Engineer: The target is a GNAT family acetyltransferase from Campylobacter: MKFIFKHFSSLSVSEFYEIIRLRIKIFVVEQKCAYEECDEKDKDAYFLMVLSDDAQLVGTLRILKRGVSFPQISIGRVAVDARYRGQRIARQMLEAAINFYC

The starting nanobody is: EVQLVESGGGLVQAGGSLRLSCAASGSISSNDIMGWYRQAPGKQRVVVASITSGGSTSYSNSVKGRFTISRDNAKNTVYLQMNSLKPEDTAVYYCWLYGYGGNIYWGQGTQVTVSS

Backbone model:
């Protein structure tokens, strides 16, 4: 698996589409989350994309730099494809995001 | 909305032990992940340990064999037992929780100081 960090401004349209698709699949369809998915914070965020060996997006999260929610960083929108949850990917993603410096 | 409150920090001599606690309150799901990270003055954040609601644990290499993370799901509390403490372990320790809706929450931090 491949872990890629990109700022919103560096995402292609296709990359952002796949991020939003995965978030909607997990939070809206699966979890029935009643929160507005696009809250404008995405535009100022870094994104982690976790890609399978066949380049499918299987995990994502967003990182907001300090001054938004916490004095350090804010990590949210953690989503993992259901097929990959038994592989501890969410933990690896959170650890990578906590260690993220840029 | 989730609130995290850490406790158990303090001053200890090298080779000593401390037990950190972090109690979570508010809108908490049954499928969360809780953990700790630390940050020393002028240093970058370092992940310490994490634990799933099912009890699966992960540790950074620098603390393996010395630190133990555990949790009490009924109290929504995570613990970090820190043994064989070294001066290099001196930092502010922050609790975190990944919960419902894909959000992560942070505690205020608790200071751990290990004297030589």
């Amino acid at each position: 698996m491949k872990f890629i960090f990109k700022h919103f401004s560096s995402l292609s349209v296709s990359e952002f589409y796949e991020i939003i698709r995965l978030r909607i699949k997990i939070f809206v369809v699966e979890q029935k989350c009643a929160y507005e998915e696009c809250d404008e914070k995405d535009k100022d965020a870094y994104f982690l994309m976790v890609l399978s060996d066949d380049a499918q997006l299987v995990g994502t999260l967003r990182i907001l730099k300090r001054g938004v929610s916490f004095p350090q960083i804010s990590i949210g929108r953690v989503a993992v494809d259901a097929r990959y949850r038994g592989q501890r990917i969410a933990r690896q993603m959170l650890e990578a995001a906590i260690n993220f410096y840029c | 909305e989730v609130q995290l409150v850490e406790s158990g920090g303090g001053l200890v001599q090298a080779g000593g032990s401390l037990r950190l606690s972090c109690a979570a309150s508010g809108s908490i799901s049954s499928n969360d992940i809780m953990g700790w990270y630390r940050q020393a003055p002028g240093k970058q954040r370092v992940v310490v340990a994490s634990i799933t609601s099912g009890g699966s644990t992960s540790y950074s290499n620098s603390v393996k064999g010395r630190f133990t993370i555990s949790r009490d799901n009924a109290k929504n509390t995570v613990y970090l037992q820190m043994n064989s403490l070294k001066p290099e372990d001196t930092a502010v320790y922050y609790c975190w929780l990944y919960g419902y809706g894909g959000n992560i929450y942070w505690g205020q931090g608790t200071q751990v100081t290990v004297s030589s």

Analyst: Every structure and binding effect discussed here is predicted, not measured.

Engineer: Numbering each chain sequentially, what does T57Q in the binder's CDR2 do?

Analyst: Predicted binding is essentially unchanged, so the starting design remains the incumbent. T57 only grazes target R91, and glutamine finds no lasting partner, so little seems to be lost or gained.

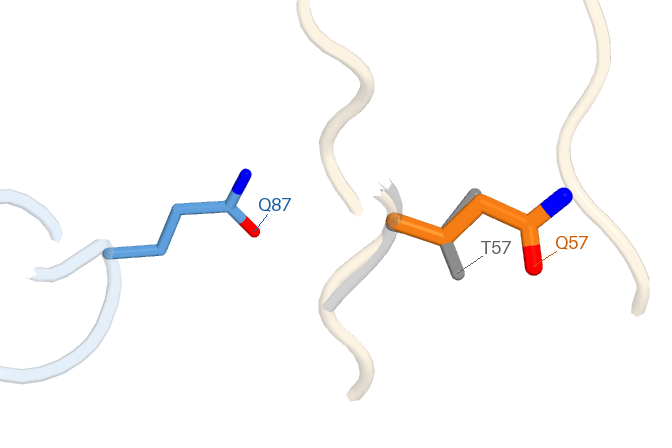
T57Q near target Q87, with the old side chain gray, the new one orange and the target blue. The close-ups each come from a single predicted structure, whose polar contacts are dashed; the text follows the consensus of the predictions, so the two can differ.

Engineer: What about S50R, also in CDR2?

Analyst: It is predicted to impair binding and is dropped. S50 rests against target R91, while the mutant cannot be placed reliably. A long, positive side chain probably crowds and repels that arginine.

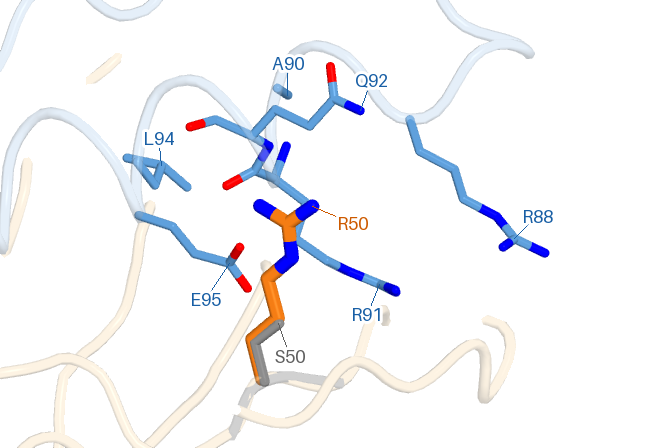
S50R among target residues including R91, L94 and E95.

Engineer: And S58A, further along CDR2?

Analyst: The modelled interaction gets weaker, so serine stays. S58 touches target R91 and hydrogen-bonds to target E95. Alanine lacks the hydroxyl for that bond, which may contribute, though its binding position is too uncertain to tell.

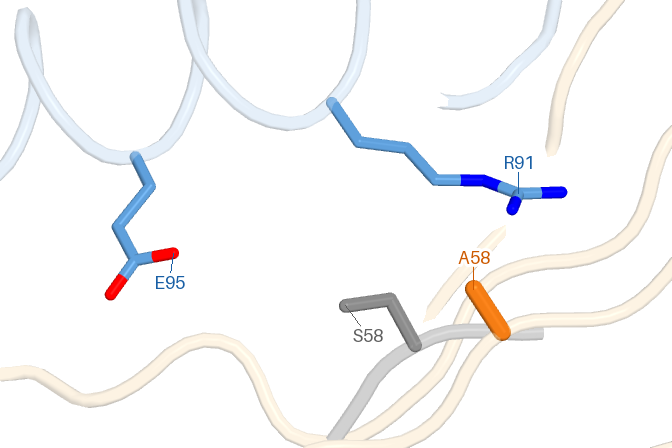
S58A beside target R91 and E95.

Engineer: How does N31I in CDR1 fare?

Analyst: It is predicted to improve binding and becomes the incumbent. Neither the polar asparagine nor the hydrophobic isoleucine keeps in touch with the target, so the contacts do not explain the gain.

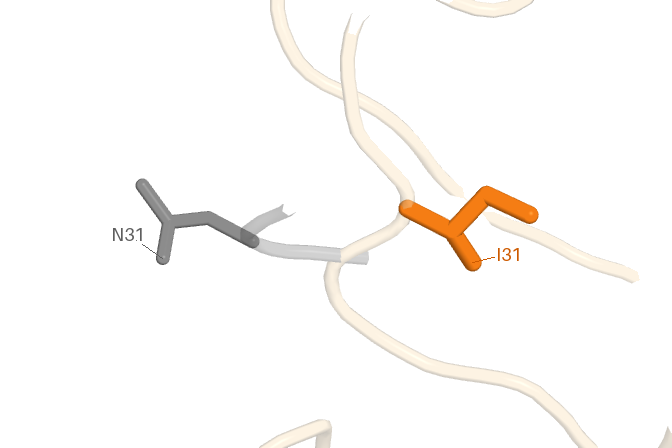
N31I, with no target residue near enough to draw.

Engineer: What happens with Y98L in CDR3?

Analyst: The modelled interaction weakens, and the mutation is discarded. Y98 lies against target V78 and L94, whereas leucine keeps only V78. The binder shifts, gaining some CDR3 contacts, but its R45 loses hydrogen bonds to the backbone of target I98 and F100. The aromatic ring seems better able to span this hydrophobic patch.

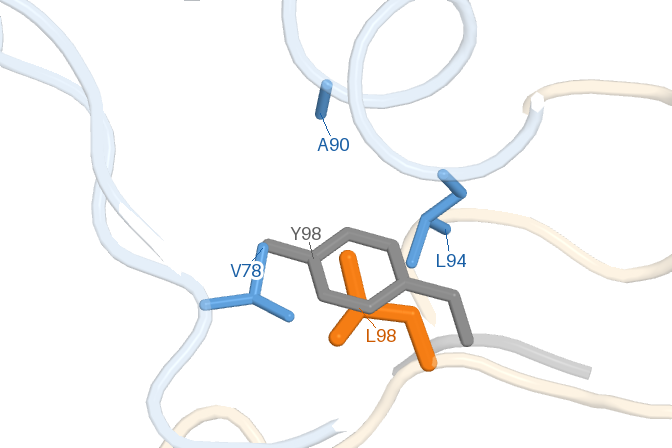
Y98L with target V78, A90 and L94.

Engineer: Suppose CDR1 and CDR2 change together, with I33F+S58A?

Analyst: That design is predicted to impair binding, so the incumbent stands. I33 sits against target A90 and R91; phenylalanine meets Q87 and A90 instead, while binder A58 still touches target R91. The binder moves and its framework contacts rearrange, with Y37 leaving target I98. The ring may be too bulky, but S58A is unfavorable alone in the starting design, so the blame is unclear.

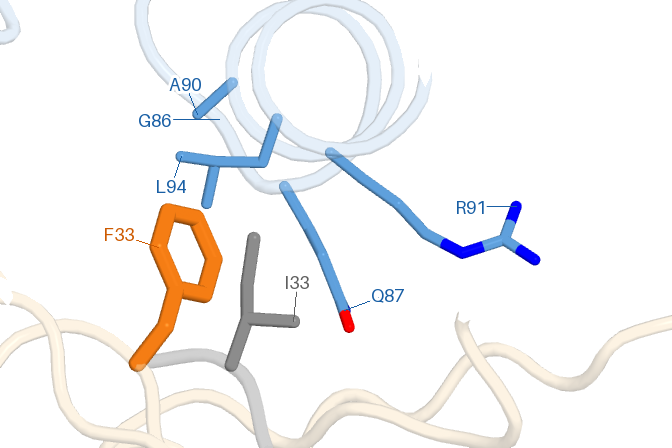
I33F near target Q87, A90, R91 and L94.

Engineer: What does W96M do at the base of CDR3?

Analyst: The modelled interaction gets much weaker, and tryptophan is retained. W96 covers L94 and I98 on a target helix, while the methionine design has no dependable placement. A thin, flexible chain probably cannot replace that broad hydrophobic face.

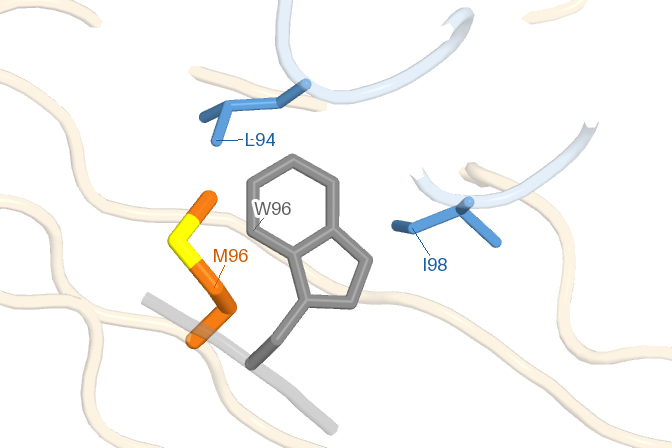
W96M beside target L94 and I98.

Engineer: And S53F in CDR2?

Analyst: It is predicted to impair binding severely and is rejected. S53 hydrogen-bonds to target Q87, and with phenylalanine the binding arrangement becomes uncertain. The ring cannot replace the hydroxyl's bond and may be too large for this polar spot.

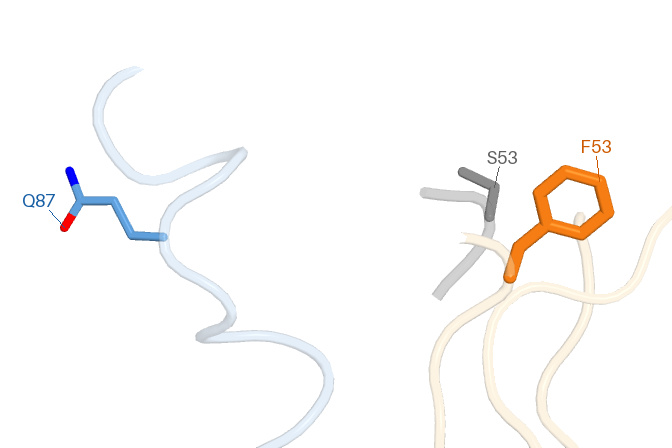
S53F next to target Q87.

Engineer: What comes of Y100H+G102S in CDR3?

Analyst: The modelled interaction gets stronger, and both mutations join N31I in the incumbent. Y100 touches target Q31, whereas histidine has no persistent contact here. G102's backbone hydrogen bond with target V78 gives way to serine resting against target F27. Binder W96 also gains target E95, while binder Q44 loses target Y101. The loop may settle more comfortably, but neither mutation can be credited separately.

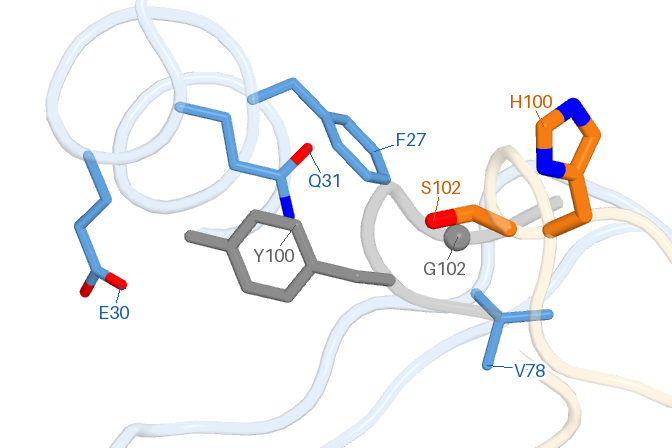
Y100H+G102S with target F27, E30, Q31 and V78.

Engineer: How about S58L in CDR2?

Analyst: Predicted binding is greatly impaired, so the incumbent holds. Serine fits against target R91, but the leucine design finds no convincing placement. There may be too little room for a branched hydrophobic group on this charged surface.

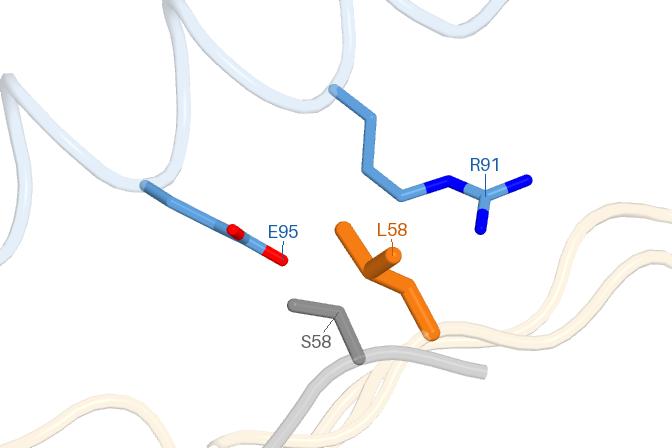
S58L alongside target R91 and E95.

Engineer: What is the effect of I33D in CDR1?

Analyst: The modelled interaction becomes far weaker, and isoleucine stays. Its contacts with target A90 and R91 give way to an unresolved binding position. An acid near arginine might look attractive, but this site probably rewards nonpolar contact with alanine and the arginine's carbon chain.

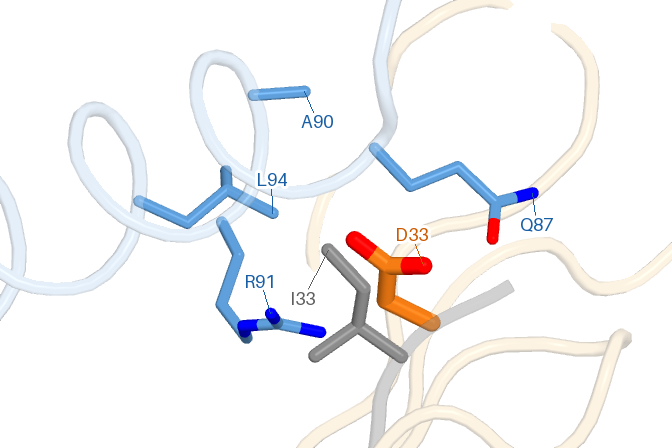
I33D amid target Q87, A90, R91 and L94.

Engineer: And S58Y+W96M, across CDR2 and CDR3?

Analyst: The pair is predicted to impair binding sharply and is set aside. In the incumbent, S58 meets target R91 and W96 covers target L94, E95 and I98; the mutant has no trustworthy arrangement. W96M is already very damaging alone, so this says little about the tyrosine.

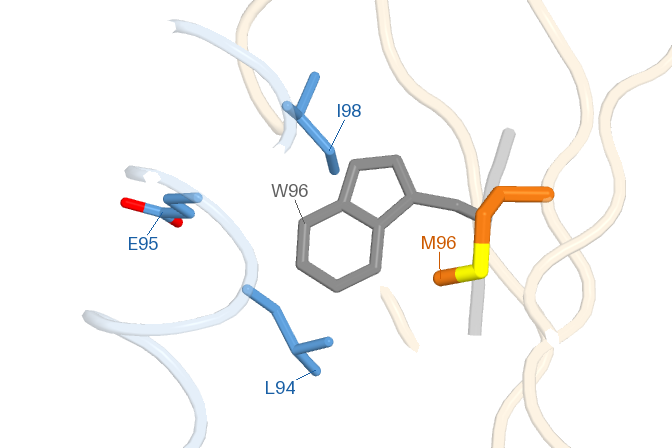
W96M with target L94, E95 and I98.

Engineer: What if the side chain goes altogether, with S58G?

Analyst: The modelled interaction stays about the same, and the incumbent keeps serine. Glycine only brushes target R91 and E95. Binder S50 gains contact with E95, while binder W96 loses it and binder S56 loses its backbone hydrogen bond to R91. The S58 hydroxyl thus looks dispensable here. Alanine's setback comes in a different background, so avoiding bulk is a safer lesson than requiring a hydrogen bond.

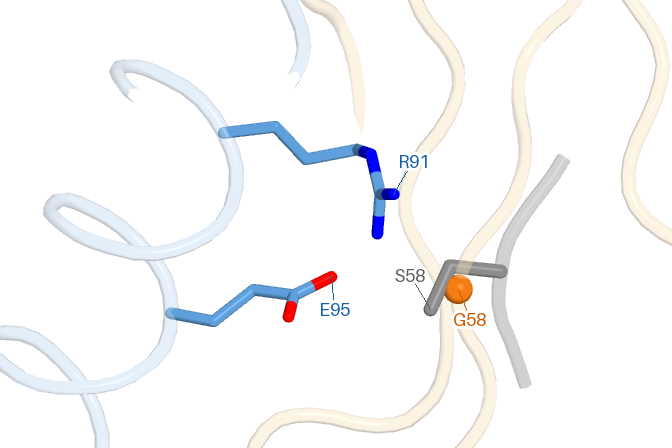
S58G near target R91 and E95.

Engineer: Back in CDR1, how does I33K do?

Analyst: It is predicted to impair binding heavily and is not kept. Isoleucine's fit against target A90 and R91 is replaced by no clear binding position. Repulsion from R91 may contribute, but since aspartate also fares badly, putting any charge into a nonpolar contact is the likelier problem.

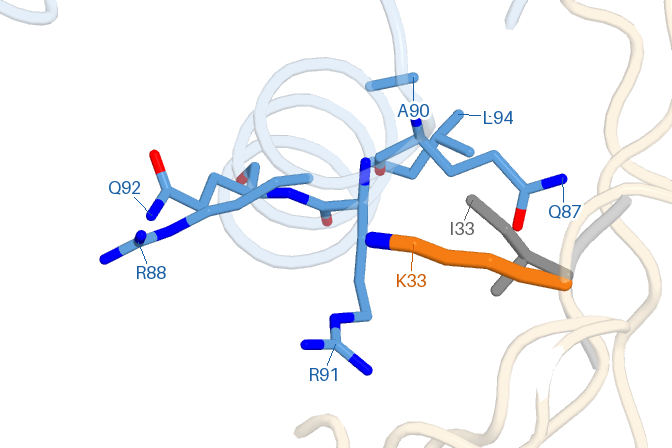
I33K among target residues including A90, R91 and L94.

Engineer: What about I104V in CDR3?

Analyst: The modelled interaction strengthens, making this design the incumbent. Valine keeps the backbone hydrogen bond and side-chain contact with I75 on a target strand, but gives up isoleucine's contact with target I98. Binder Q44 regains target Y101, and binder H100 hydrogen-bonds to target Q31. The shorter side chain, still beta-branched and suited to strand pairing, may let the surrounding interface seat better.

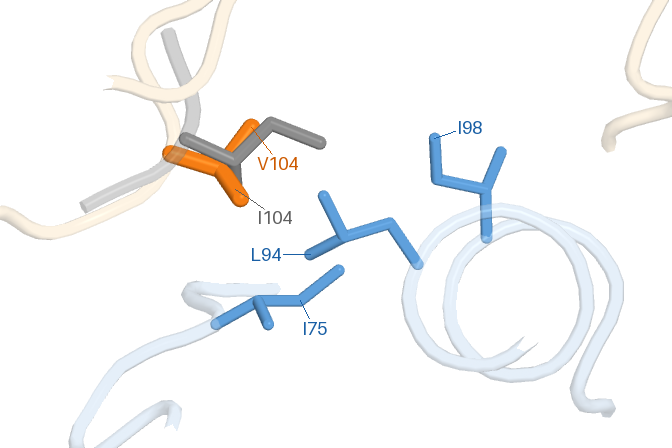
I104V beside target I75, L94 and I98.

Engineer: And V104M at that same position?

Analyst: The modelled interaction gets much weaker, so valine remains. Methionine preserves the contacts with target I75 and reaches target L94 and I98, and binder S102 gains contacts too. However, binder Q39 and R45 lose their hydrogen bonds to target Q72, and binder Y94 leaves target F70. The longer chain may wedge the framework away, outweighing the local gains.

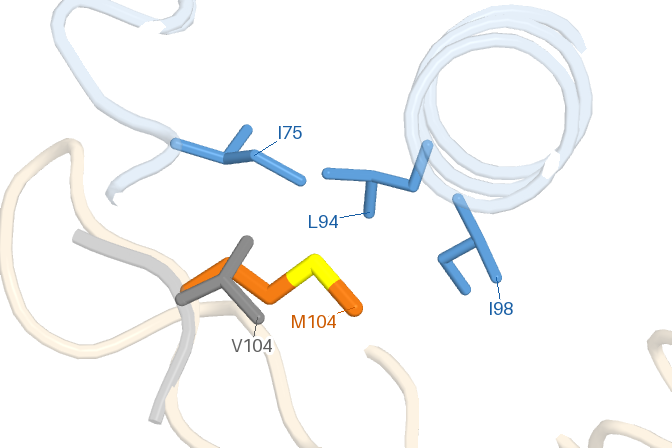
V104M with target I75, L94 and I98.

Engineer: What does S56T+Y98V do, in CDR2 and CDR3?

Analyst: It is predicted to impair binding greatly, and neither mutation is carried forward. S56 hydrogen-bonds to target R91 through backbone and side chain, whereas threonine merely skims target Q87. Valine reduces Y98's coverage of target V78 and L94 to a faint touch on L94. The binder shifts, and its I33 leaves target A90 and R91. Either mutation could be responsible.

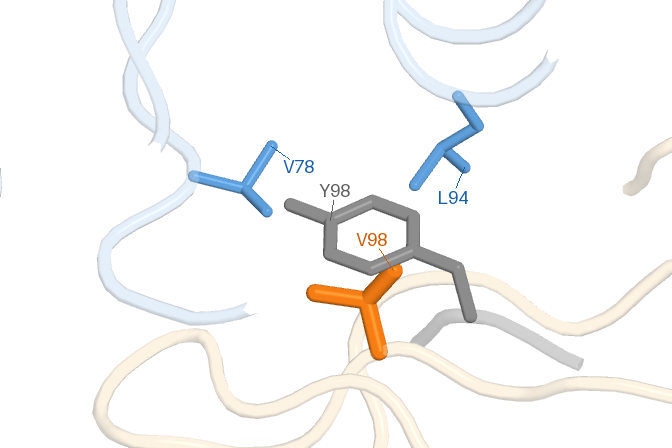
Y98V near target V78 and L94.

Engineer: And I33E+Y98L, in CDR1 and CDR3?

Analyst: The modelled interaction is far weaker, leaving the incumbent in place. Glutamate holds no stable contact where isoleucine meets target A90 and R91, and leucine again keeps target V78 but not L94. The binder repositions, its framework gaining contacts with target F70 but losing hydrogen bonds to Q72. This fits the earlier designs at both positions, though their shares cannot be separated.

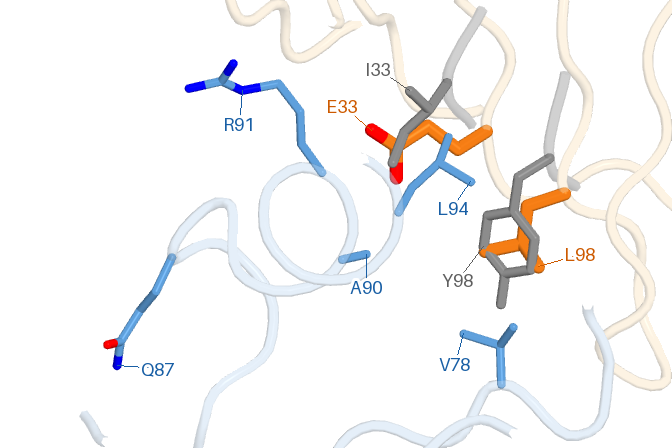
I33E+Y98L with target V78, Q87, A90, R91 and L94.

Engineer: Which design comes out best overall?

Analyst: N31I+Y100H+G102S+I104V, which has a confidently modelled interface and is predicted to bind far better than the start: EVQLVESGGGLVQAGGSLRLSCAASGSISSIDIMGWYRQAPGKQRVVVASITSGGSTSYSNSVKGRFTISRDNAKNTVYLQMNSLKPEDTAVYYCWLYGHGSNVYWGQGTQVTVSS

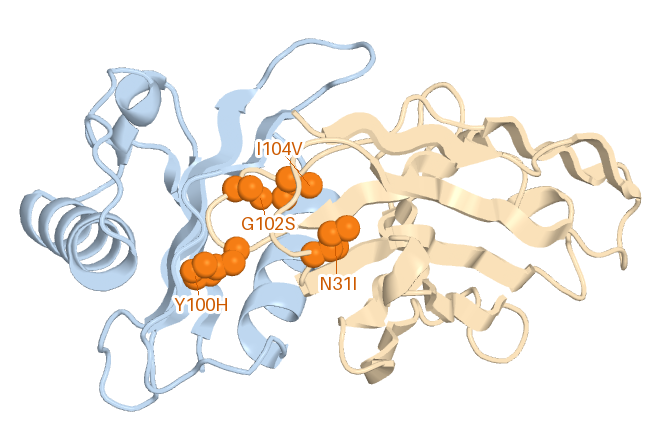
The whole final complex, with the target pale blue, the binder pale orange and the side chains of N31I+Y100H+G102S+I104V as orange spheres.

Engineer: So what does this target want from a binder?

Analyst: The predictions favor hydrophobic cover for target I75, V78, L94 and I98. That means large aromatics at binder W96 and Y98, and a compact valine at 104, whose backbone pairs with the target strand. Binder position 33 suits an aliphatic side chain against target A90 and R91. The framework contributes too, notably Y37, Q39, R45, V47, Y94 and W106, though no mutation probes it.

Near target Q87, R91 and E95, the predictions favor small CDR2 residues: serine at 50, 53 and probably 56, and serine or glycine at 58. They also favor binder I31 and the pairing of H100 with S102, for less clear reasons. They disfavor charge at binder position 33, bulk at 50, 53 or 58, loss of the rings at 96 or 98, and a long side chain at 104.